# Changing a nanobody against a DUF2188 protein, step by step

The surface this nanobody covers is a patch of strands, loops and a short helix on a DUF2188 domain-containing protein from Pseudomonadaceae. Aromatic and aliphatic side chains make up much of it, with polar groups around the edges. Everything said here about structures and binding comes from computation, not measurement.

Target sequence: MQAYFVIWSGEHCQYWMEDSYGYTSNINHAGFFSTDEAQQILSSAGADKQLELIEYQPNSLRLKLRDIRRSHV

Starting nanobody: QVQLQESGGGLVAAGGSLRLSCAASGNTDSIFFTGWYRQAPGKERELVASIVRGQGPDYADSVKGRFTISRDNAKNTVYLAMASLKPEDTAVYYCAAEAFADDSGPPPYIDIKQYWGQGTQVTVSS

The predicted pose of the binder on its target:
């Protein structure tokens, strides 16, 4: 099964929404991003945005925080 | 809390079709994943089709091209259309949903709850 990501902005203390660069503090409105979408976002984002990608694996009981750096993705 | 109710199972000849339904009730806005699992006798439960919010569907290789998962948001119902059924598709089919827990916080305190229906039997005769 494919992994997906929820994106947290440390800069805004909010989640990214899917539709267009909107933010939300409500996780029920957070966007889910495919691996390809997440990689594209990381390749274009500056470090000052403080993005944290939280991986979701289907059938997982808990989301996991991954160490994410621009040069690693 | 979320409750799930499956329907649509039954006996069908090989090559036939069925459509399963999974109606969700309760705090359905918190659901971000719905999946169809199946379990044949003596085998482990396997995920065969799923939808993550905002993403296209995903399928196990064994059902690609034959099964279609879809969602009707107005009815809070997820469907599994099964075509070209084979005897090896015989199993109990379960609907499952994953939702953010009511007490989820910011990272790393995000928590997920998993909910299951009771299962519906699909039997494909040769």
């Amino acid at each position: 099964m494919q992994a997906y990501f929820v994106i947290w902005s440390g800069e805004h203390c909010q989640y990214w929404m899917e539709d267009s660069y909107g933010y939300t503090s409500n996780i029920n409105h957070a966007g889910f991003f495919s691996t390809d979408e997440a990689q594209q976002i990381l390749s274009s984002a500056g470090a000052d945005k403080q993005l944290e990608l939280i991986e979701y694996q289907p059938n997982s009981l808990r989301l996991k925080l991954r160490d994410i750096r621009r040069s690693h993705v | 809390q979320v409750q799930l109710q499956e329907s649509g199972g039954g006996l069908v000849a090989a090559g036939g079709s069925l459509r399963l339904s999974c109606a969700a009730s309760g705090n359905t806005d918190s659901i971000f994943f719905t999946g169809w699992y199946r379990q044949a006798p003596g085998k482990e439960r396997e995920l065969v089709a799923s939808i993550v919010r905002g993403q296209g569907p995903d399928y196990a290789d064994s059902v690609k091209g034959r099964f279609t998962i879809s969602r009707d948001n107005a009815k809070n119902t997820v469907y599994l259309a099964m075509a070209s059924l084979k005897p090896e598709d015989t199993a109990v089919y379960y609907c499952a949903a994953e939702a953010f827990a009511d007490d989820s916080g910011p990272p790393p305190y995000i928590d997920i709850k998993q909910y299951w229906g009771q299962g519906t039997q699909v039997t494909v005769s040769s």

Numbering is sequential along each chain, with no antibody scheme applied. Initially, the binder's CDR1 and CDR2 gather around target Phe32, while CDR3 reaches across target Trp8, Tyr15, Ile27, Ile54 and Tyr56. Each step changes the binder and is compared with the template, meaning the best design so far.

## 1. Phe32Ile

Binder Phe32, in CDR1, rests against target Phe32 and Tyr56. Replacing it is predicted to improve binding, and the variant becomes the template.

Isoleucine keeps both partners, but the pose shifts. Binder Phe33 leaves target Tyr56 for Met1 and Asn59, and binder Val52 trades target Phe32 for Pro58. A smaller hydrophobic side chain may let the nanobody settle more comfortably against the rings.

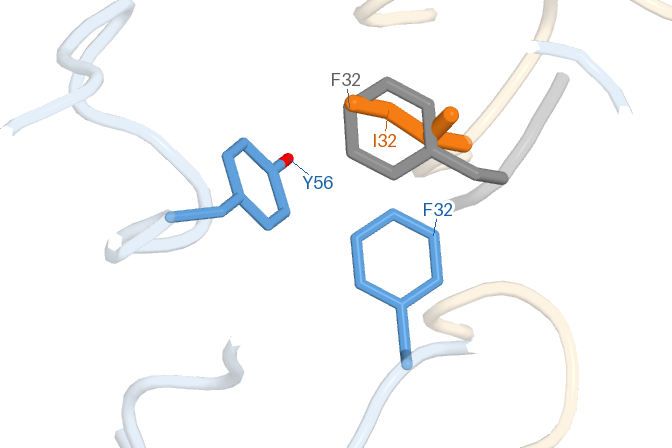
Phe32Ile beside target Phe32 and Tyr56, with the old side chain gray, the new one orange and target residues blue. The close-ups each come from a single predicted structure, whose polar contacts are dashed; only those that persist from model to model count as bonds in the text.

## 2. Ser30Thr + Phe33Tyr

In CDR1, Ser30 only grazes target Asn28, while Phe33 lies against target Met1, Pro58 and Asn59. This variant is far inferior by the score.

No reliable pose emerges. The added hydroxyl at 33 might be hard to accommodate, but the branching at 30 could also be responsible.

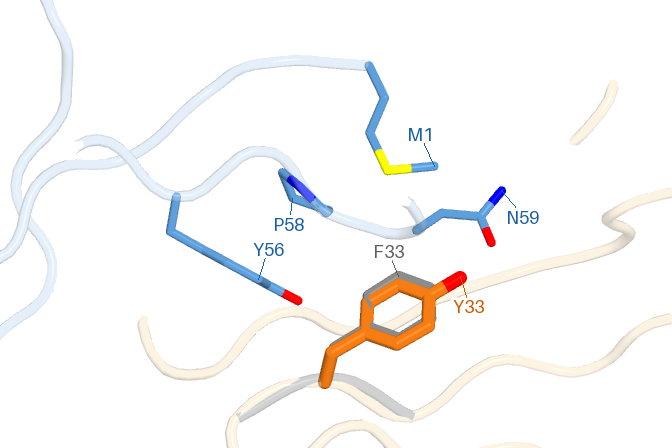
Phe33Tyr overlaid on the template's pose, with target Met1, Tyr56, Pro58 and Asn59.

## 3. Gln114Leu

Gln114, late in CDR3, touches target Leu61. The change is predicted to impair binding severely.

The model cannot place the binder with confidence. Leucine beside leucine sounds reasonable, and the original contact does not explain so large a loss.

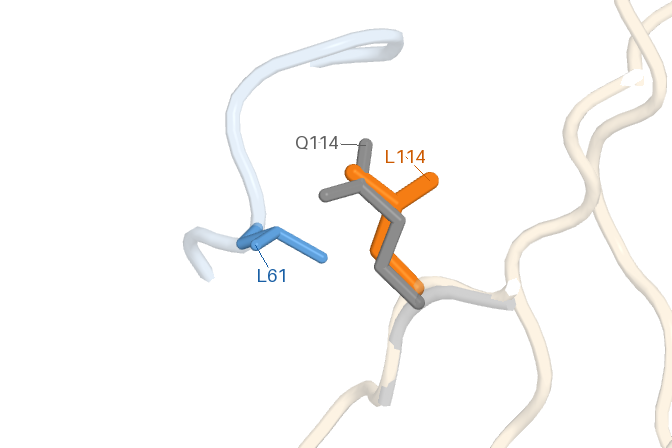
Gln114Leu overlaid on the template's pose, next to target Leu61.

## 4. Ile32Phe + Ile110Thr

Binder Ile32 contacts target Phe32 and Tyr56, and Ile110 in CDR3 nestles among target Tyr15, Ile27, Ile54 and Leu63. By the score, the pair is inferior to the template.

The restored phenylalanine keeps the same partners, and the shift of step 1 largely reverses. Thr110 retains only target Ile27. A smaller, polar side chain probably suits this hydrophobic cluster poorly, although the reversion alone could account for the decline.

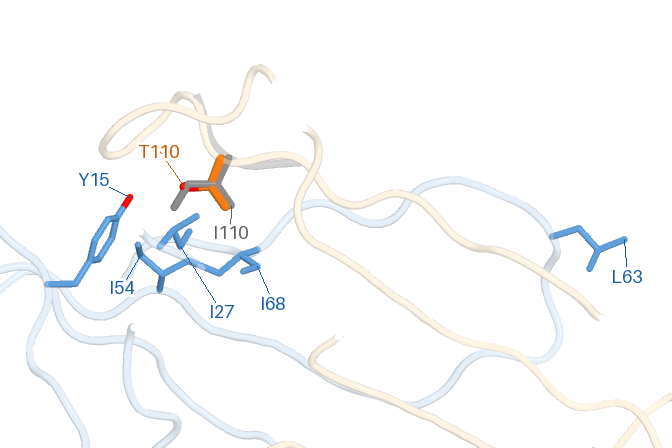
Ile110Thr among target Tyr15, Ile27, Ile54, Leu63 and Ile68.

## 5. Ile32Asp + Glu98Phe

Binder Ile32 sits against target Phe32 and Tyr56. Glu98 in CDR3 hydrogen-bonds to target Tyr56 and the backbone of Asn59 and Ser60, and also touches Asn59 and Leu61. Together the changes are predicted to impair binding greatly.

There is no dependable pose. Either change is a plausible cause: aspartate brings charge to an aromatic patch, and phenylalanine cannot make the glutamate's hydrogen bonds.

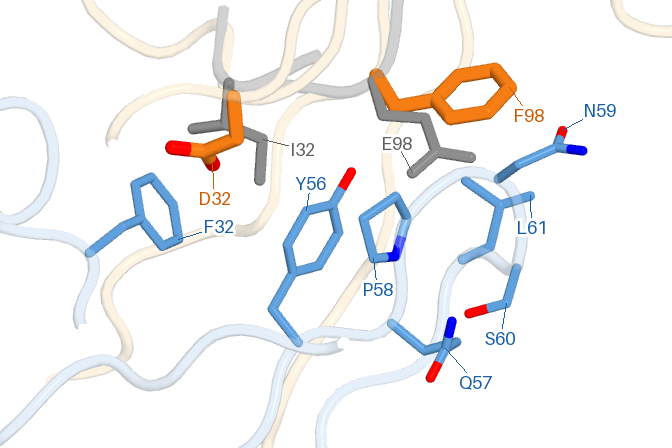
Glu98Phe and Ile32Asp overlaid on the template's pose, with target Phe32 and the stretch from Tyr56 to Leu61.

## 6. Gln55Lys + Asp103Tyr

Gln55 in CDR2 leans on target Tyr4 and hydrogen-bonds to the backbone of target Phe32. Asp103 in CDR3 has no lasting target contact. The result is superior by the score, so both changes enter the template.

Lys55 keeps the glutamine's interactions, packs against target Phe32 and forms a salt bridge with target Glu18. Tyr103 still has no steady partner, though binder Ser104 now reaches target Ile27 and Val52 regains target Phe32. Lysine's long stem and charged tip offer a plausible explanation, but its contribution is not isolated.

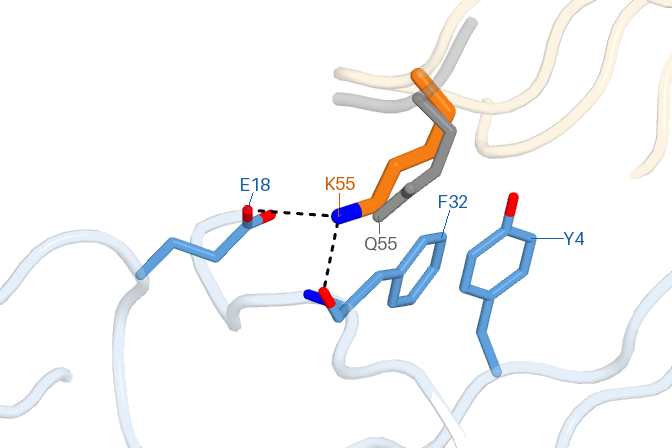
Gln55Lys with target Tyr4, Glu18 and Phe32.

## 7. Gly105Ala + Pro106Lys

In CDR3, the backbone of Gly105 hydrogen-bonds to target Tyr15, and Pro106 lies on target Trp8. Changing both is predicted to improve binding, and this variant takes over as the template.

Both interactions survive, and the differences appear elsewhere. Binder Tyr103 now packs on target Asn26 and makes a backbone-to-backbone hydrogen bond with target Ile27, while binder Asp29 hydrogen-bonds to target His29. Binder Ser104 loses target Ile27, and Phe33 loses target Met1. Glycine and proline strongly influence backbone shape, so replacing them may let the loop fit better.

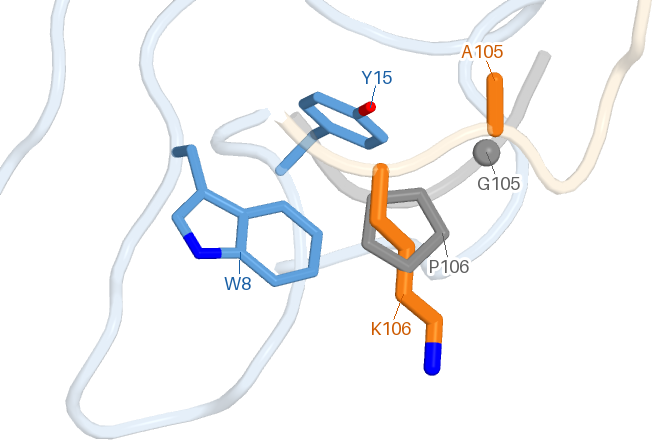
Pro106Lys and Gly105Ala beside target Trp8 and Tyr15.

## 8. Tyr103Glu + Ile112Arg

Tyr103 contacts target Asn26 and the Ile27 backbone, while Ile112 in CDR3 packs against target Tyr56 and Leu63. The score rates this variant far inferior.

Glu103 keeps those contacts and adds a hydrogen bond to target Asn26. Arg112 abandons both partners for target Leu61, and binder Phe33 and framework Tyr37 lose target Asn59. The charge at a hydrophobic position is the likelier culprit.

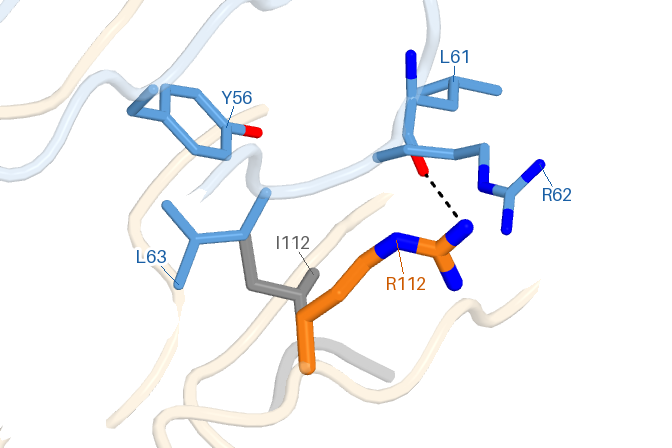
Ile112Arg with target Tyr56, Leu61, Arg62 and Leu63.

## 9. Lys55Trp + Gln114Val

Lys55 packs on target Tyr4 and Phe32, bonds to the latter's backbone and pairs with target Glu18. Gln114 touches target Leu61. Predicted binding is essentially unchanged, and the template stays.

Trp55 gives up the salt bridge but keeps the other interactions and spreads onto target Phe33, Ser34 and Glu37. That wider contact may compensate. Val114 still touches target Leu61, so step 3 apparently reflects no general ban on hydrophobic residues there.

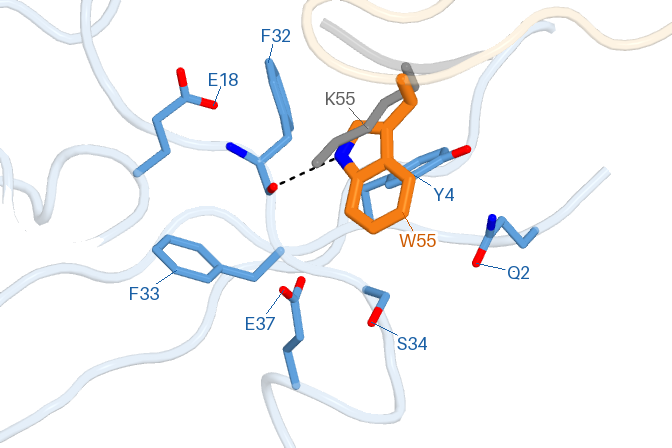
Lys55Trp with target Gln2, Tyr4, Glu18, Phe32, Phe33, Ser34 and Glu37.

## 10. Tyr103Ser

Tyr103 rests on target Asn26 and shares a backbone hydrogen bond with target Ile27. The variant is about level with the template by the score and is not adopted.

Serine loses the packing but preserves the hydrogen bond. The ring therefore seems to add little, which helps in reading other changes at 103.

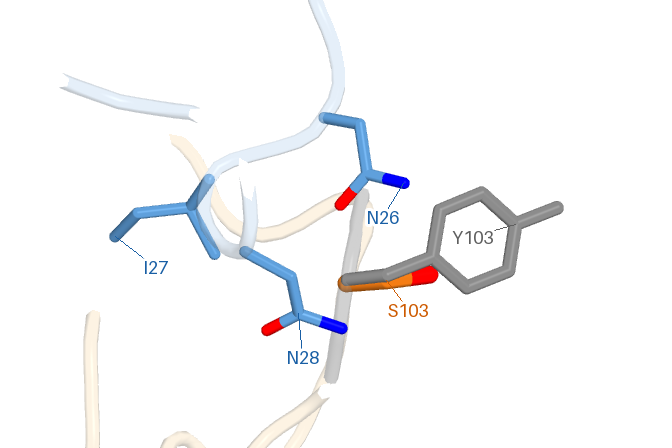
Tyr103Ser beside target Asn26, Ile27 and Asn28.

## 11. Lys55Phe

Lys55 combines packing on target Tyr4 and Phe32 with the Glu18 salt bridge and a hydrogen bond to the Phe32 backbone. Phenylalanine here is predicted to impair binding.

The ring covers target Tyr4, Phe32, Phe33 and Ser34, but both polar interactions vanish. Binder Asp29 also loses target His29, and packing on target Asn59 recedes. Since tryptophan kept the backbone hydrogen bond, that bond may matter more than the charge, although step 9 included a second change.

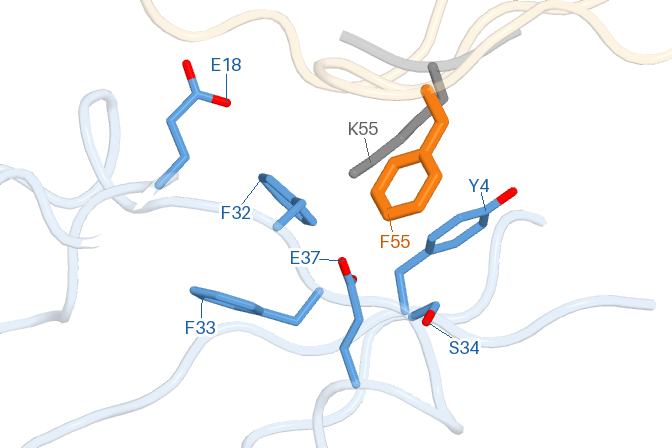
Lys55Phe with target Tyr4, Glu18, Phe32, Phe33, Ser34 and Glu37.

## 12. Tyr103Ala + Pro107Leu

Tyr103 meets target Asn26 and the Ile27 backbone. Pro107 in CDR3 tucks against target Trp8, Tyr15 and Ile54. This combination is inferior by the score.

Ala103 keeps the backbone bond. Leu107 holds target Ile54 and reaches Leu65 but leaves both aromatic residues, and binder Asp29 loses target His29. With serine tolerated at 103, suspicion falls on losing proline's compact ring.

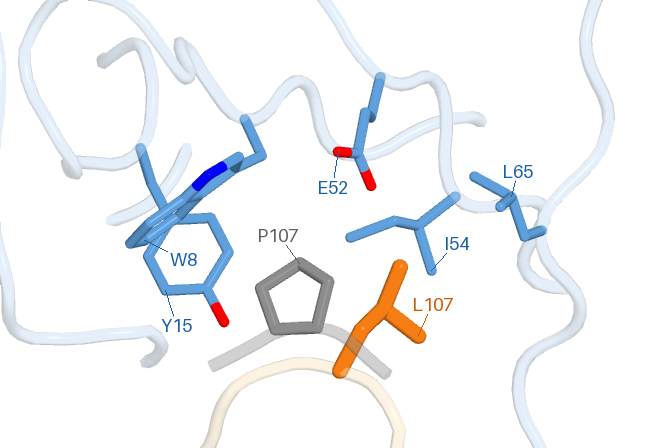
Pro107Leu with target Trp8, Tyr15, Glu52, Ile54 and Leu65.

## 13. Arg53Trp + Lys55Leu

Arg53 in CDR2 hydrogen-bonds to the backbone of target Asn28 and Ala30 and lies on target Phe32. Lys55 engages target Tyr4, Glu18 and Phe32. The prediction is that binding is badly impaired.

Trp53 scarcely reaches target Phe32, and Leu55 keeps only the packing on target Tyr4 and Phe32. Contacts with target His29 and Asn59 also drop away, despite some new packing elsewhere. Stripping the polar anchors from both positions probably outweighs the added hydrophobicity.

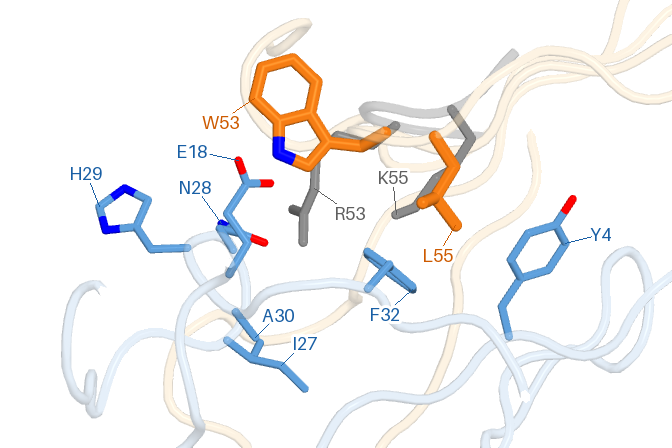
Lys55Leu and Arg53Trp with target Tyr4, Glu18, Ile27 through Ala30, and Phe32.

## 14. Val52Ser + Glu98Lys

Val52 in CDR2 fits among target Tyr4, Phe32 and Pro58. Glu98 hydrogen-bonds to target Tyr56 and the Asn59 backbone and touches Leu61. By the score, the variant is greatly inferior.

Its placement is too uncertain to read contacts. Serine offers less hydrophobic surface, and lysine swaps a hydrogen-bond acceptor for a positively charged donor. Either could be damaging.

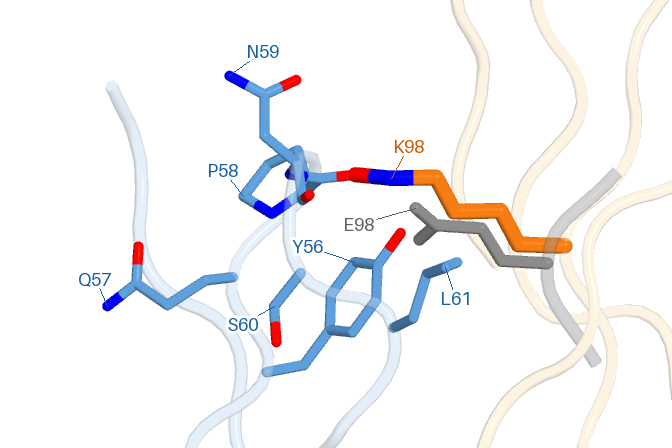
Glu98Lys overlaid on the template's pose, with target Tyr56 through Leu61.

## 15. Val52Tyr + Pro107Ile

Val52 contacts target Tyr4, Phe32 and Pro58, and Pro107 contacts target Trp8, Tyr15 and Ile54. These changes are predicted to impair binding sharply.

No trustworthy pose is found. Tyrosine may crowd the space that valine fills, while isoleucine may alter the bend of CDR3. Their effects cannot be separated.

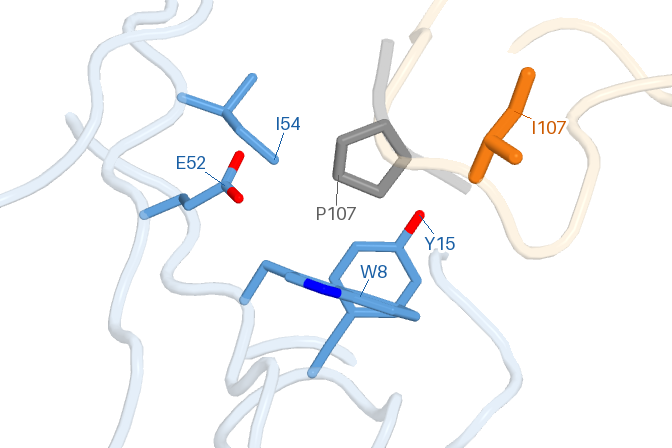
Pro107Ile overlaid on the template's pose, with target Trp8, Tyr15, Glu52 and Ile54.

## 16. Tyr103Thr + Pro107Phe

Tyr103 lies along target Asn26 and bonds to the Ile27 backbone, while Pro107 sits against target Trp8, Tyr15 and Ile54. The pair comes out inferior by the score.

Thr103 loses the backbone bond and touches target Asn28 instead. Phe107 packs on target Trp8, Glu52, Ile54 and Leu65, and its backbone hydrogen-bonds to Tyr15. However, binder Ile110 loses target Tyr15 and Asp29 loses target His29. The larger ring may gain its contacts by displacing the surrounding loop.

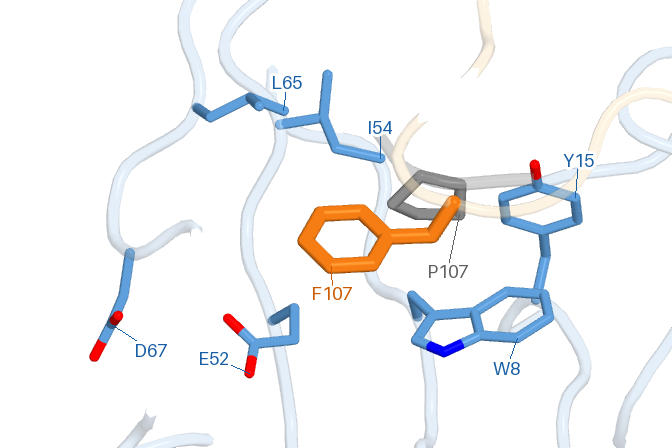
Pro107Phe with target Trp8, Tyr15, Glu52, Ile54, Leu65 and Asp67.

## 17. Asp29Asn + Ala105Lys

Asp29 in CDR1 hydrogen-bonds to target His29, and the Ala105 backbone hydrogen-bonds to target Tyr15. Replacing them is predicted to impair binding.

Asn29 merely brushes target Asn28, and Lys105 has no steady partner. Losing these bonds probably explains the decline, though the share of each is unknown. Even the conservative swap to an amide does not preserve the histidine contact here.

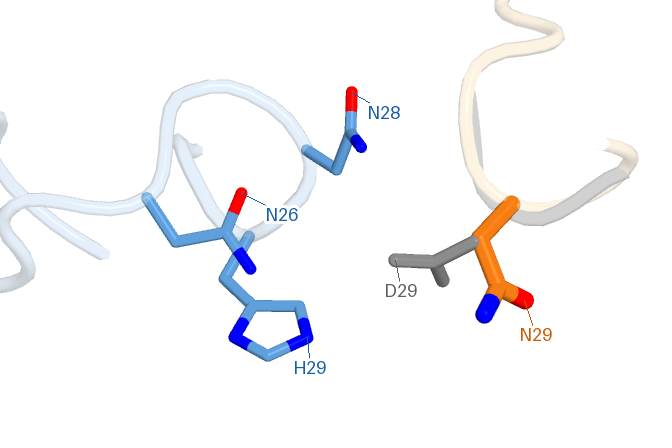
Asp29Asn near target Asn26, Asn28 and His29.

## 18. Val52Pro + Ala105Tyr

Val52 packs among target Tyr4, Phe32 and Pro58, while Ala105 bonds through its backbone to target Tyr15. The score places this variant as much inferior to the template.

Tyr105 preserves its bond, but Pro52 retains only target Tyr4. Binder Phe100 also loses target Phe32, Tyr103 loses target Asn26, and Asp29 loses target His29. Proline may distort CDR2 and loosen the packing around target Phe32, though the bulky tyrosine could contribute.

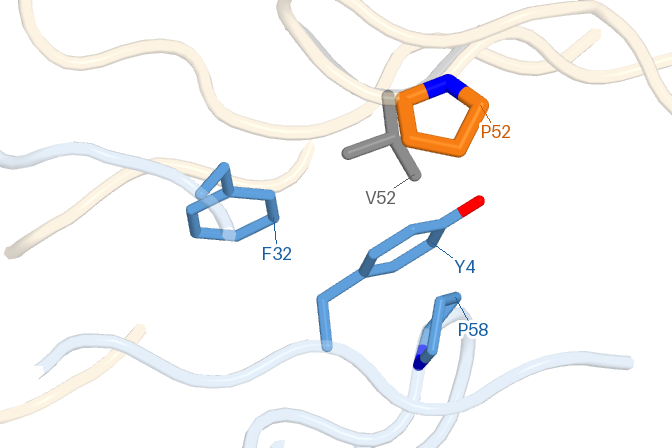
Val52Pro with target Tyr4, Phe32 and Pro58.

## 19. Phe100Gln

Phe100 in CDR3 packs against target Ile27 and Phe32. This single change is predicted to impair binding drastically.

The variant has no convincing pose. A flexible polar amide probably cannot replace a broad hydrophobic ring between these residues, which suggests that Phe100 is a central anchor.

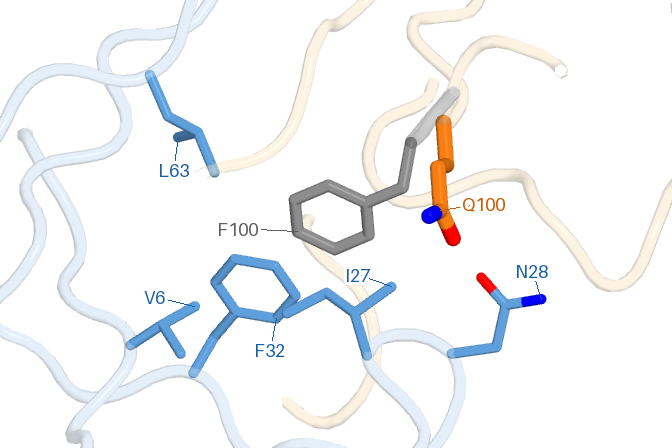
Phe100Gln overlaid on the template's pose, with target Val6, Ile27, Asn28, Phe32 and Leu63.

## The best design and what the target wants

The best design is the template from step 7, carrying Phe32Ile + Gln55Lys + Asp103Tyr + Gly105Ala + Pro106Lys. It is far superior to the start by the score, and its interface is predicted with confidence.

Final sequence: QVQLQESGGGLVAAGGSLRLSCAASGNTDSIIFTGWYRQAPGKERELVASIVRGKGPDYADSVKGRFTISRDNAKNTVYLAMASLKPEDTAVYYCAAEAFADYSAKPPYIDIKQYWGQGTQVTVSS

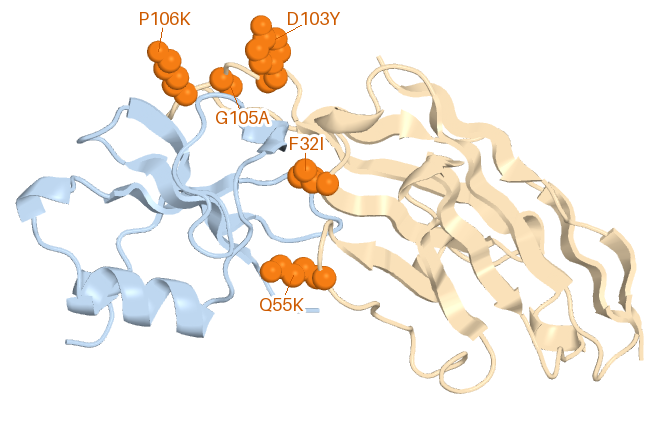
The final complex, with the target pale blue, the binder pale orange and side chains that differ from the start as orange spheres.

The predictions favor well-fitted hydrophobic side chains around target Phe32 and Tyr56. Single changes support phenylalanine at binder position 100 and isoleucine over phenylalanine at 32. Paired changes suggest keeping binder Val52 and Ile112, along with Pro107 and Ile110 against target Tyr15 and Ile54.

Around that core, they favor polar partners: binder Arg53 for the backbone of target Asn28 and Ala30, Glu98 for target Tyr56 and Asn59, and Asp29 for target His29. Position 55 seems best served by a side chain that both packs and donates a hydrogen bond, with lysine also reaching target Glu18. In CDR3, Ala105 and Lys106 are favored as a pair, while 103 accepts tyrosine or serine and appears to work mainly through its backbone.

The predictions argue against putting charged or polar groups into the hydrophobic core, trading hydrogen bonds for bulk alone, and replacing Pro107. They also disfavor leucine at 114, for reasons the contacts leave unexplained.